User: How can a binder grip a site where charged lysines and arginines sit beside tyrosine rings and a greasy methionine? The target is a GIY-YIG domain-containing protein from Eubacteriales, and the design is an 81-residue minibinder.

Target: MCYTYIIRCKNNTLYTGYTTDIIRRMEEHKKGINSKYTRAKGFDKLEVFFESDSKSQAMKLEYYIKKLSKSKKIWIINNPEFFIDEVKDKFQISIGKINKS

Starting binder: GLLDIERDGNRYTLTFENEDDDDPPRIAVQIPADGSRLQVYLDSDDGIEVPFPADMPEDRAEAVRQARIHLEAIGIEVPAQ

Co-folded model of the target and the binder:
């Protein structure tokens, strides 16, 4: 599975990323390794993430979200099911859950 | 605007500021030595590149326009599409 995620940083900014391992990536952000952006800004929490079965889909979604306004990203965080429906013509994704299976 | 260009041979990774400046999008371009068409990729902070999606042609065109502007400003010729 491939994941596109939005995290909140300690200075209240948002960061969008891609990973194949959400738990590993969140630990890296907490430690400030392998990301100059969260090292500088500090990791606060994972806000939302989406699953897809394709790297291309997940990275396409990452790029799509990065180009949106901050207010739209906040809307996605608060309305992830509506976002999935809004973009269903472009993306085949579902809301990610830790501790599946 | 452009925040950063990283070069690796004939491949350039461009990081763009956005208006909120929180979450900069990133692309990679490869300029083939044989003068053939520019290759454009999505780039991720987890180190994986994929071809720019064929079903986002307007976003690809904008990414190419921005790449041309910034690469040519530093003396790197970008082939016509």
């Amino acid at each position: 599975m491939c994941y596109t995620y939005i995290i909140r940083c300690k200075n209240n900014t948002l960061y969008t990323g891609y990973t194949t391992d959400i738990i590993r990536r969140m630990e890296e952000h907490k430690k400030g390794i392998n990301s100059k952006y969260t090292r500088a800004k500090g990791f606060d929490k994972l806000e939302v993430f989406f699953e897809s079965d394709s790297k291309s889909q997940a990275m396409k979604l990452e790029y799509y979200i990065k180009k949106l306004s901050k207010s739209k990203k906040i809307w996605i965080i608060n309305n992830p099911e509506f976002f999935i429906d809004e973009v269903k013509d472009k993306f085949q994704i579902s809301i990610g859950k830790i501790n599946k299976s | 605007g452009l925040l950063d260009i990283e070069r690796d041979g004939n491949r350039y990774t461009l990081t763009f500021e956005n208006e909120d400046d929180d979450d900069p999008p990133r692309i990679a371009v490869q300029i083939p030595a044989d003068g053939s068409r520019l290759q454009v990729y999505l780039d991720s902070d987890d180190g994986i590149e994929v071809p720019f999606p064929a079903d986002m042609p307007e976003d690809r065109a904008e990414a190419v326009r921005q790449a041309r502007i910034h690469l040519e400003a530093i003396g790197i010729e970008v082939p016509a599409q």

Reply: It has to cover nonpolar surface while giving partners to the polar groups it shields from water. All structures and binding effects here are computed from modelled interfaces, not measured.

User: Each trial alters the best binder so far, the incumbent, and is compared with it. What do Asp22 to His and Met56 to Asn do to affinity?

Reply: They lower predicted affinity. His22 adds hydrogen bonds to target Leu14 and Lys73, but Asn56, in a loop, only grazes target Lys60, which methionine lay against. The binder also shifts, so the cause is unclear.

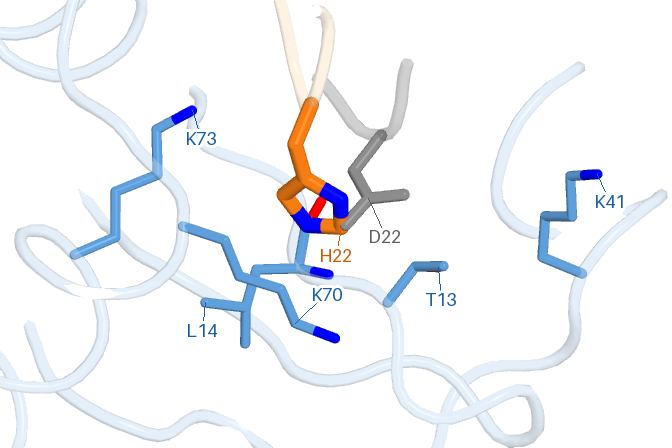
Asp22 to His near target Thr13, Leu14 and Lys73, with the old side chain gray, the new orange and target residues blue. Throughout, dashed lines are the polar contacts of just the one model drawn; only those that persist from model to model count as bonds in the text.

User: True or false: Asn18 to Asp, Glu49 to Ser and Asp59 to Leu weaken binding.

Reply: True, predicted binding weakens. Position 18 loses its hydrogen bond to the target's Lys66 backbone, plausibly because aspartate lacks asparagine's donor. Leu59 settles against target Tyr63, apparently without compensating, and position 49 stays peripheral.

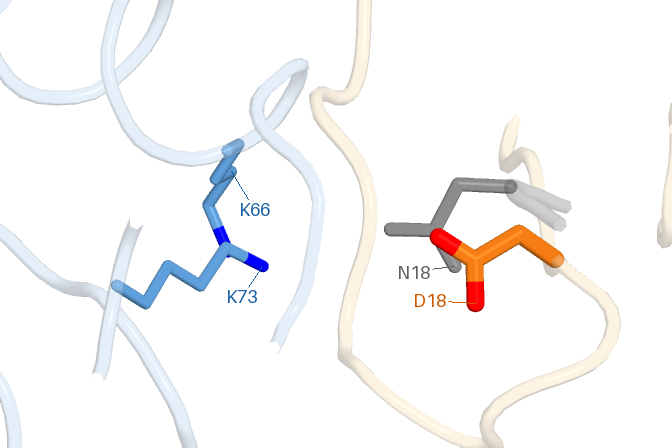
Asn18 to Asp near target Lys66 and Lys73.

User: Is binding worse or better with Asp20 to Thr and Asp45 to His?

Reply: Far worse, by prediction, and the binder cannot be placed reliably. In the incumbent's loops, Asp20 hydrogen-bonds to the target's Lys70 backbone, while Asp45 engages target Tyr15 and Arg25. Losing acids beside this basic surface may explain it.

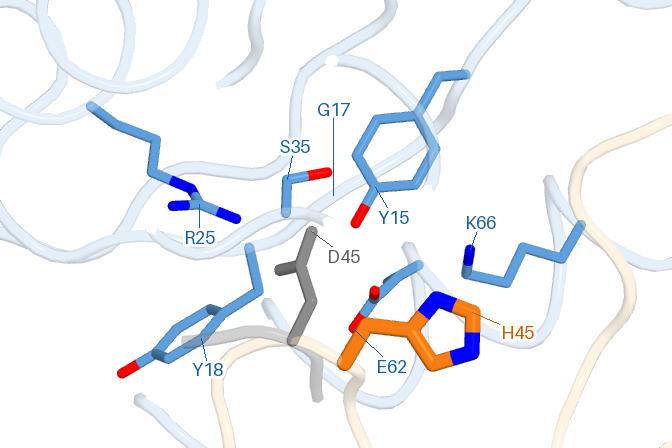
Asp45 to His near target Tyr15 and Arg25.

User: What do Asp23 to Gln and Leu42 to Met do to affinity?

Reply: They sharply lower predicted affinity, leaving the bound arrangement uncertain. Asp23, on strand 3, hydrogen-bonds to target Thr16 and forms salt bridges with target Lys66 and Lys73, which neutral glutamine cannot do. Leu42 covers target Met59, Lys60 and Tyr63, so either substitution could contribute.

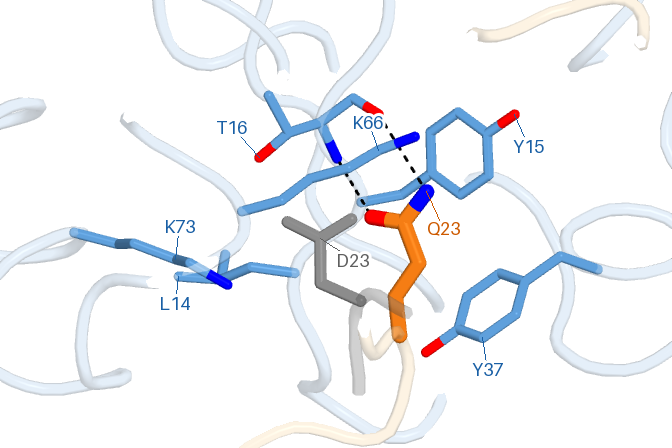
Asp23 to Gln near target Thr16, Lys66 and Lys73.

User: True or false: Asp23 to His, Phe52 to Ile and Pro53 to Glu weaken binding.

Reply: True, modelled binding is far weaker, with no dependable structure. Asp23's charge goes, along with the loop rings that rest on target Tyr63 and Lys60.

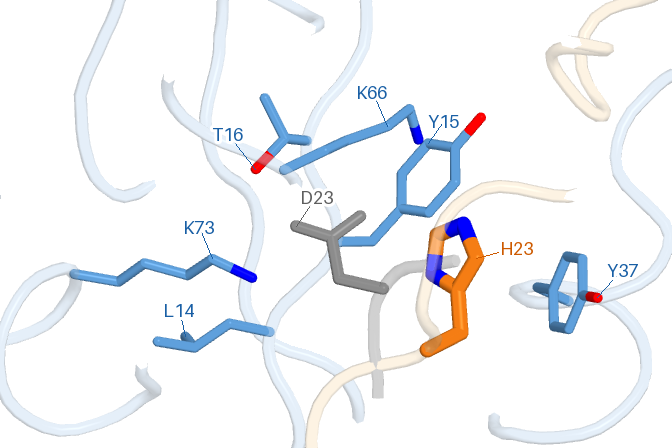
Asp23 to His near target Thr16, Lys66 and Lys73.

User: Is binding worse or better with Arg37 to Ser, Ala63 to Val and Ala80 to Glu?

Reply: Better, as predicted, making this the incumbent. Helix position 63 only brushes target Tyr63 before and after, and the two loop positions make no lasting contact. Binder Asp20 gains a salt bridge to target Lys73 but loses a hydrogen bond. The contacts explain little, though a more negative binder may suit this site.

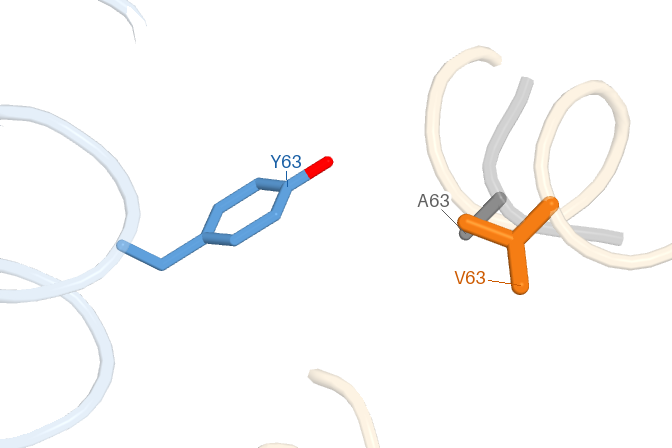
Binder Ala63 to Val near target Tyr63.

User: What do Asp22 to Asn, Asp46 to Leu and Phe52 to Gly do to affinity?

Reply: They greatly lower computed affinity, and no trustworthy complex emerges. Leucine cannot keep Asp46's salt bridges with target Arg24 and Arg25, and glycine has no side chain to lay on target Tyr63.

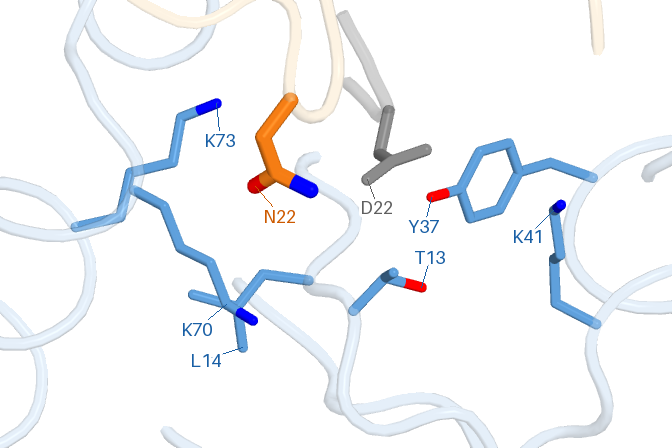
Asp22 to Asn near target Thr13 and Lys41.

User: True or false: Asn18 to Glu, Asp23 to Glu and Glu49 to Val weaken binding.

Reply: True, it is predicted to be much weaker, with the geometry unresolved. Position 23 keeps its charge, so length may matter there, but Asn18's hydrogen bonds to the target backbone are also at stake.

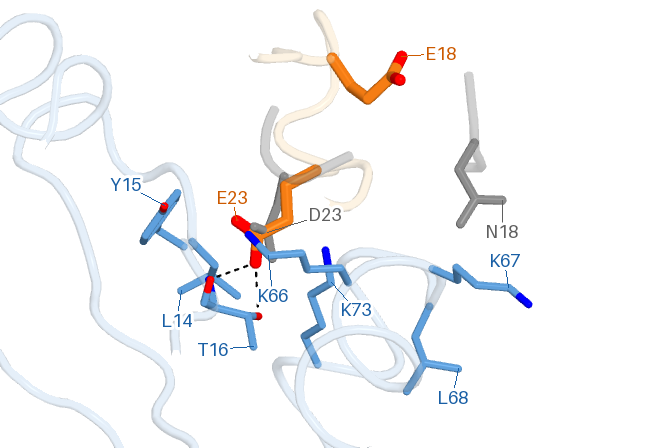
Asp23 to Glu and Asn18 to Glu near target Thr16, Lys66 and Lys67.

User: Is binding worse or better with Asp45 to Glu, Asp46 to His and Phe52 to Tyr?

Reply: Far worse in the prediction, which finds no convincing fit. The loop aspartates face target Arg24 and Arg25, and lengthening one while neutralizing the other may spoil that pairing. Tyr52's added hydroxyl could also contribute.

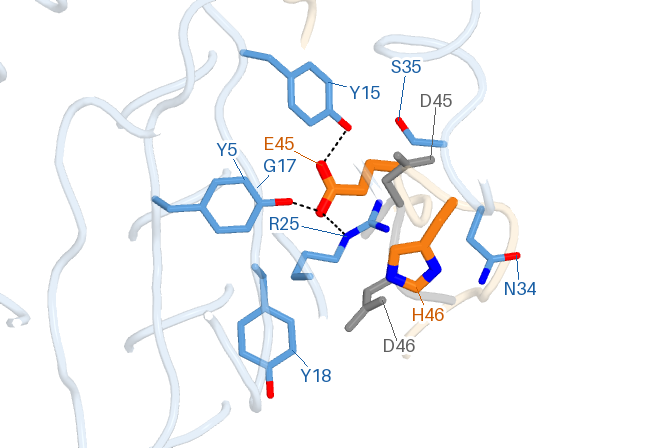
Asp45 to Glu and Asp46 to His near target Tyr15 and Arg25.

User: What do Asp4 to Glu and Pro25 to Leu do to affinity?

Reply: Nothing meaningful; predicted affinity holds steady, so neither is kept. The longer Glu4 reaches target Lys36, and Leu25 lies against target Tyr63 and Lys66 as proline does. Binder Asp20 loses its salt bridge, perhaps offsetting any gain.

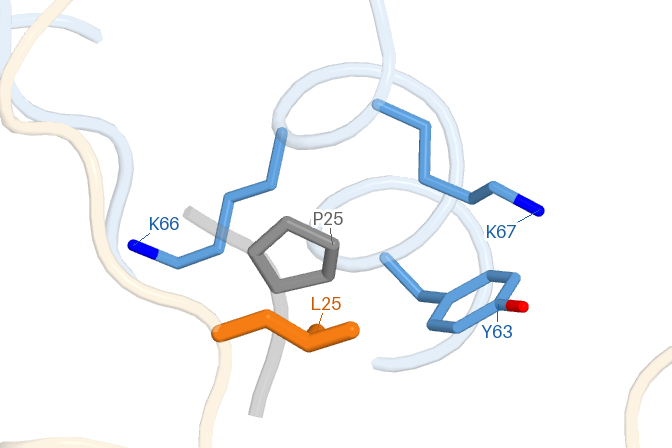
Pro25 to Leu near target Tyr63 and Lys66.

User: True or false: Arg26 to Glu, Asp43 to Gln and Ile74 to Leu weaken binding.

Reply: False; predicted binding barely shifts, and the incumbent stays. These positions at most skim the target, before or after. Binder Asp46 loses its salt bridge to target Arg24, but also its unfavorable closeness to target Glu28.

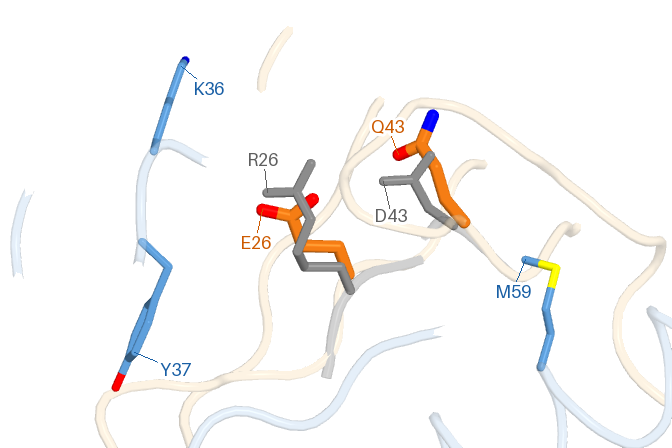
Arg26 to Glu and Asp43 to Gln near target Tyr37 and Met59.

User: Is binding worse or better with Asp23 to Pro, Asp45 to Val and Glu49 to Ile?

Reply: It is expected to be far worse, with no reliable placement. Nonpolar residues cannot replace the aspartates' salt bridges to target Lys66, Lys73 and Arg25, and proline may distort strand 3.

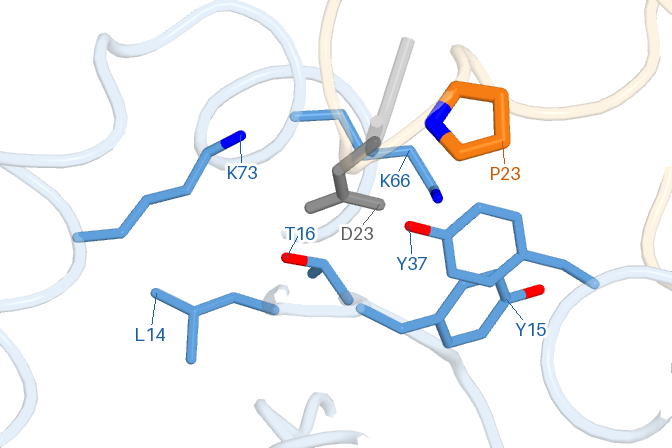
Asp23 to Pro near target Thr16, Lys66 and Lys73.

User: What do Asp22 to Gly, Pro25 to Leu and Gln39 to Leu do to affinity?

Reply: They raise predicted affinity, giving a new incumbent. Gly22 gives up contact with target Thr13, Leu25 keeps proline's partners, and position 39 stays off the interface. Binder Asn18 and Asp20 gain hydrogen bonds to the target backbone, perhaps because the neighboring chain is freer to adjust.

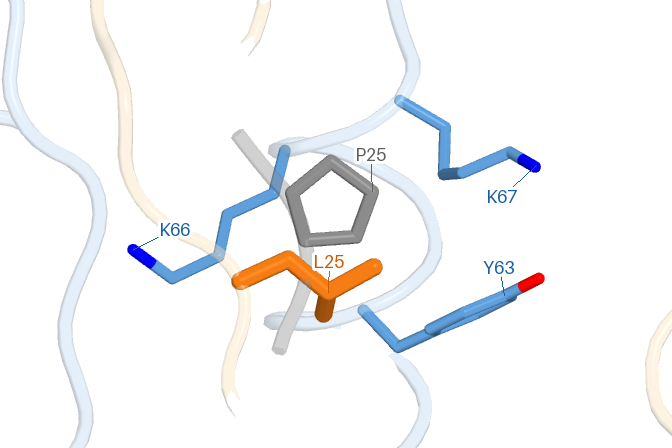
Pro25 to Leu near target Tyr63, Lys66 and Lys67.

User: True or false: Asp23 to Leu and Asp43 to Ala weaken binding.

Reply: True, computed binding is far weaker. Leu23 nestles against target Leu14, Tyr15 and Tyr37, but forfeits aspartate's hydrogen bonds and salt bridges. That is the likely cause, since position 43 hardly meets the target either way.

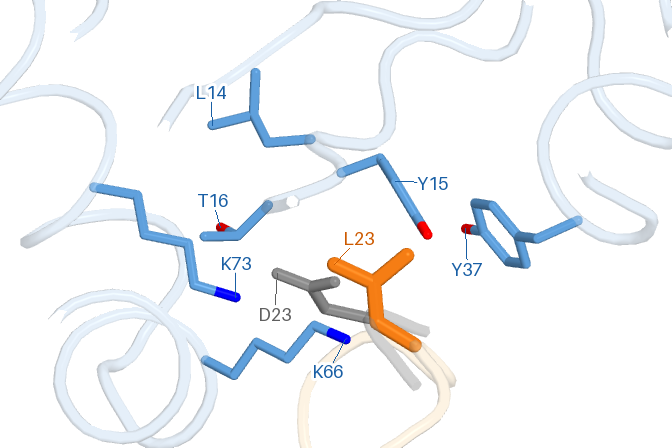
Asp23 to Leu near target Leu14, Tyr15 and Tyr37.

User: Is binding worse or better with Thr13 to Val and Ile48 to Val?

Reply: Better, by prediction, and both join the incumbent. Val48 covers target Tyr18, Lys55 and Met59 as isoleucine does, while position 13 still makes no stable contact. Binder Arg26 gains a hydrogen bond to target Tyr37. Valine suits strands, where both sit, but the cause remains uncertain.

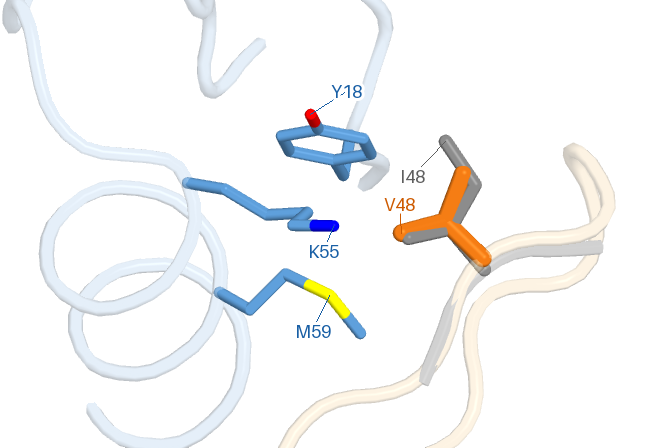
Ile48 to Val near target Tyr18, Lys55 and Met59.

User: What do Leu25 to Pro and Leu39 to Gln do to affinity?

Reply: They lower predicted affinity greatly, so the leucines stay. Contacts at both positions are unchanged, though others rearrange and binder Thr15 loses target Tyr37. The leucines may support the binder's sheet, but neither is tested alone, and Leu25 brings no net gain when paired with Glu4.

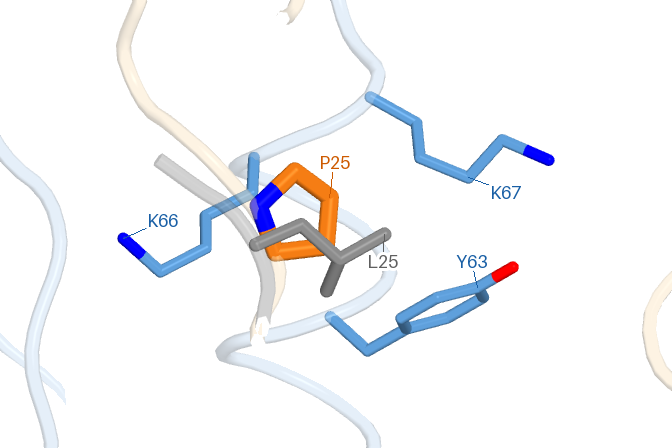
Leu25 to Pro near target Tyr63 and Lys66.

User: Which design is best overall?

Reply: The incumbent, predicted to bind far better than the start. It carries Val13, Gly22, Leu25, Ser37, Leu39, Val48, Val63 and Glu80.

Final binder: GLLDIERDGNRYVLTFENEDDGDPLRIAVQIPADGSSLLVYLDSDDGVEVPFPADMPEDRAEVVRQARIHLEAIGIEVPEQ

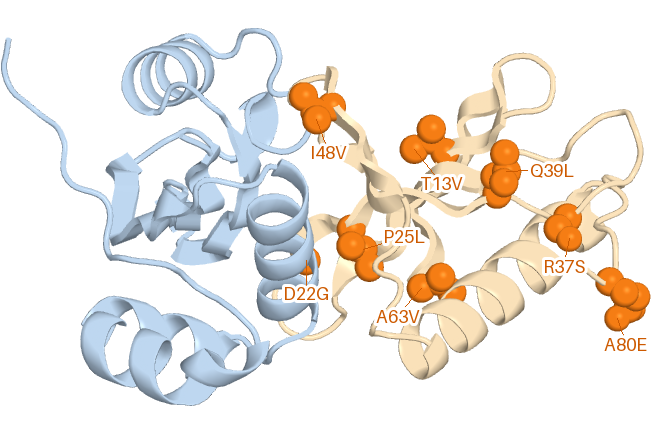
The final complex, with the target pale blue, the binder pale orange and side chains changed from the start as orange spheres.

User: What does this target want from a binder?

Reply: The predictions favor short acids facing its basic residues: Asp23 at target Thr16, Lys66 and Lys73, and Asp45 and Asp46 at target Arg25 and Arg24. They also favor a hydrogen-bond donor at binder position 18, and nonpolar Leu25, Leu42, Val48, Val50 and Phe52 over the target's Tyr18, Met59 and Tyr63 patch.

They disfavor neutralizing or lengthening those aspartates, trading polar bonds for packing at position 23, and reverting Leu25 and Leu39 together. Because every trial combines substitutions, each single-position preference remains an inference.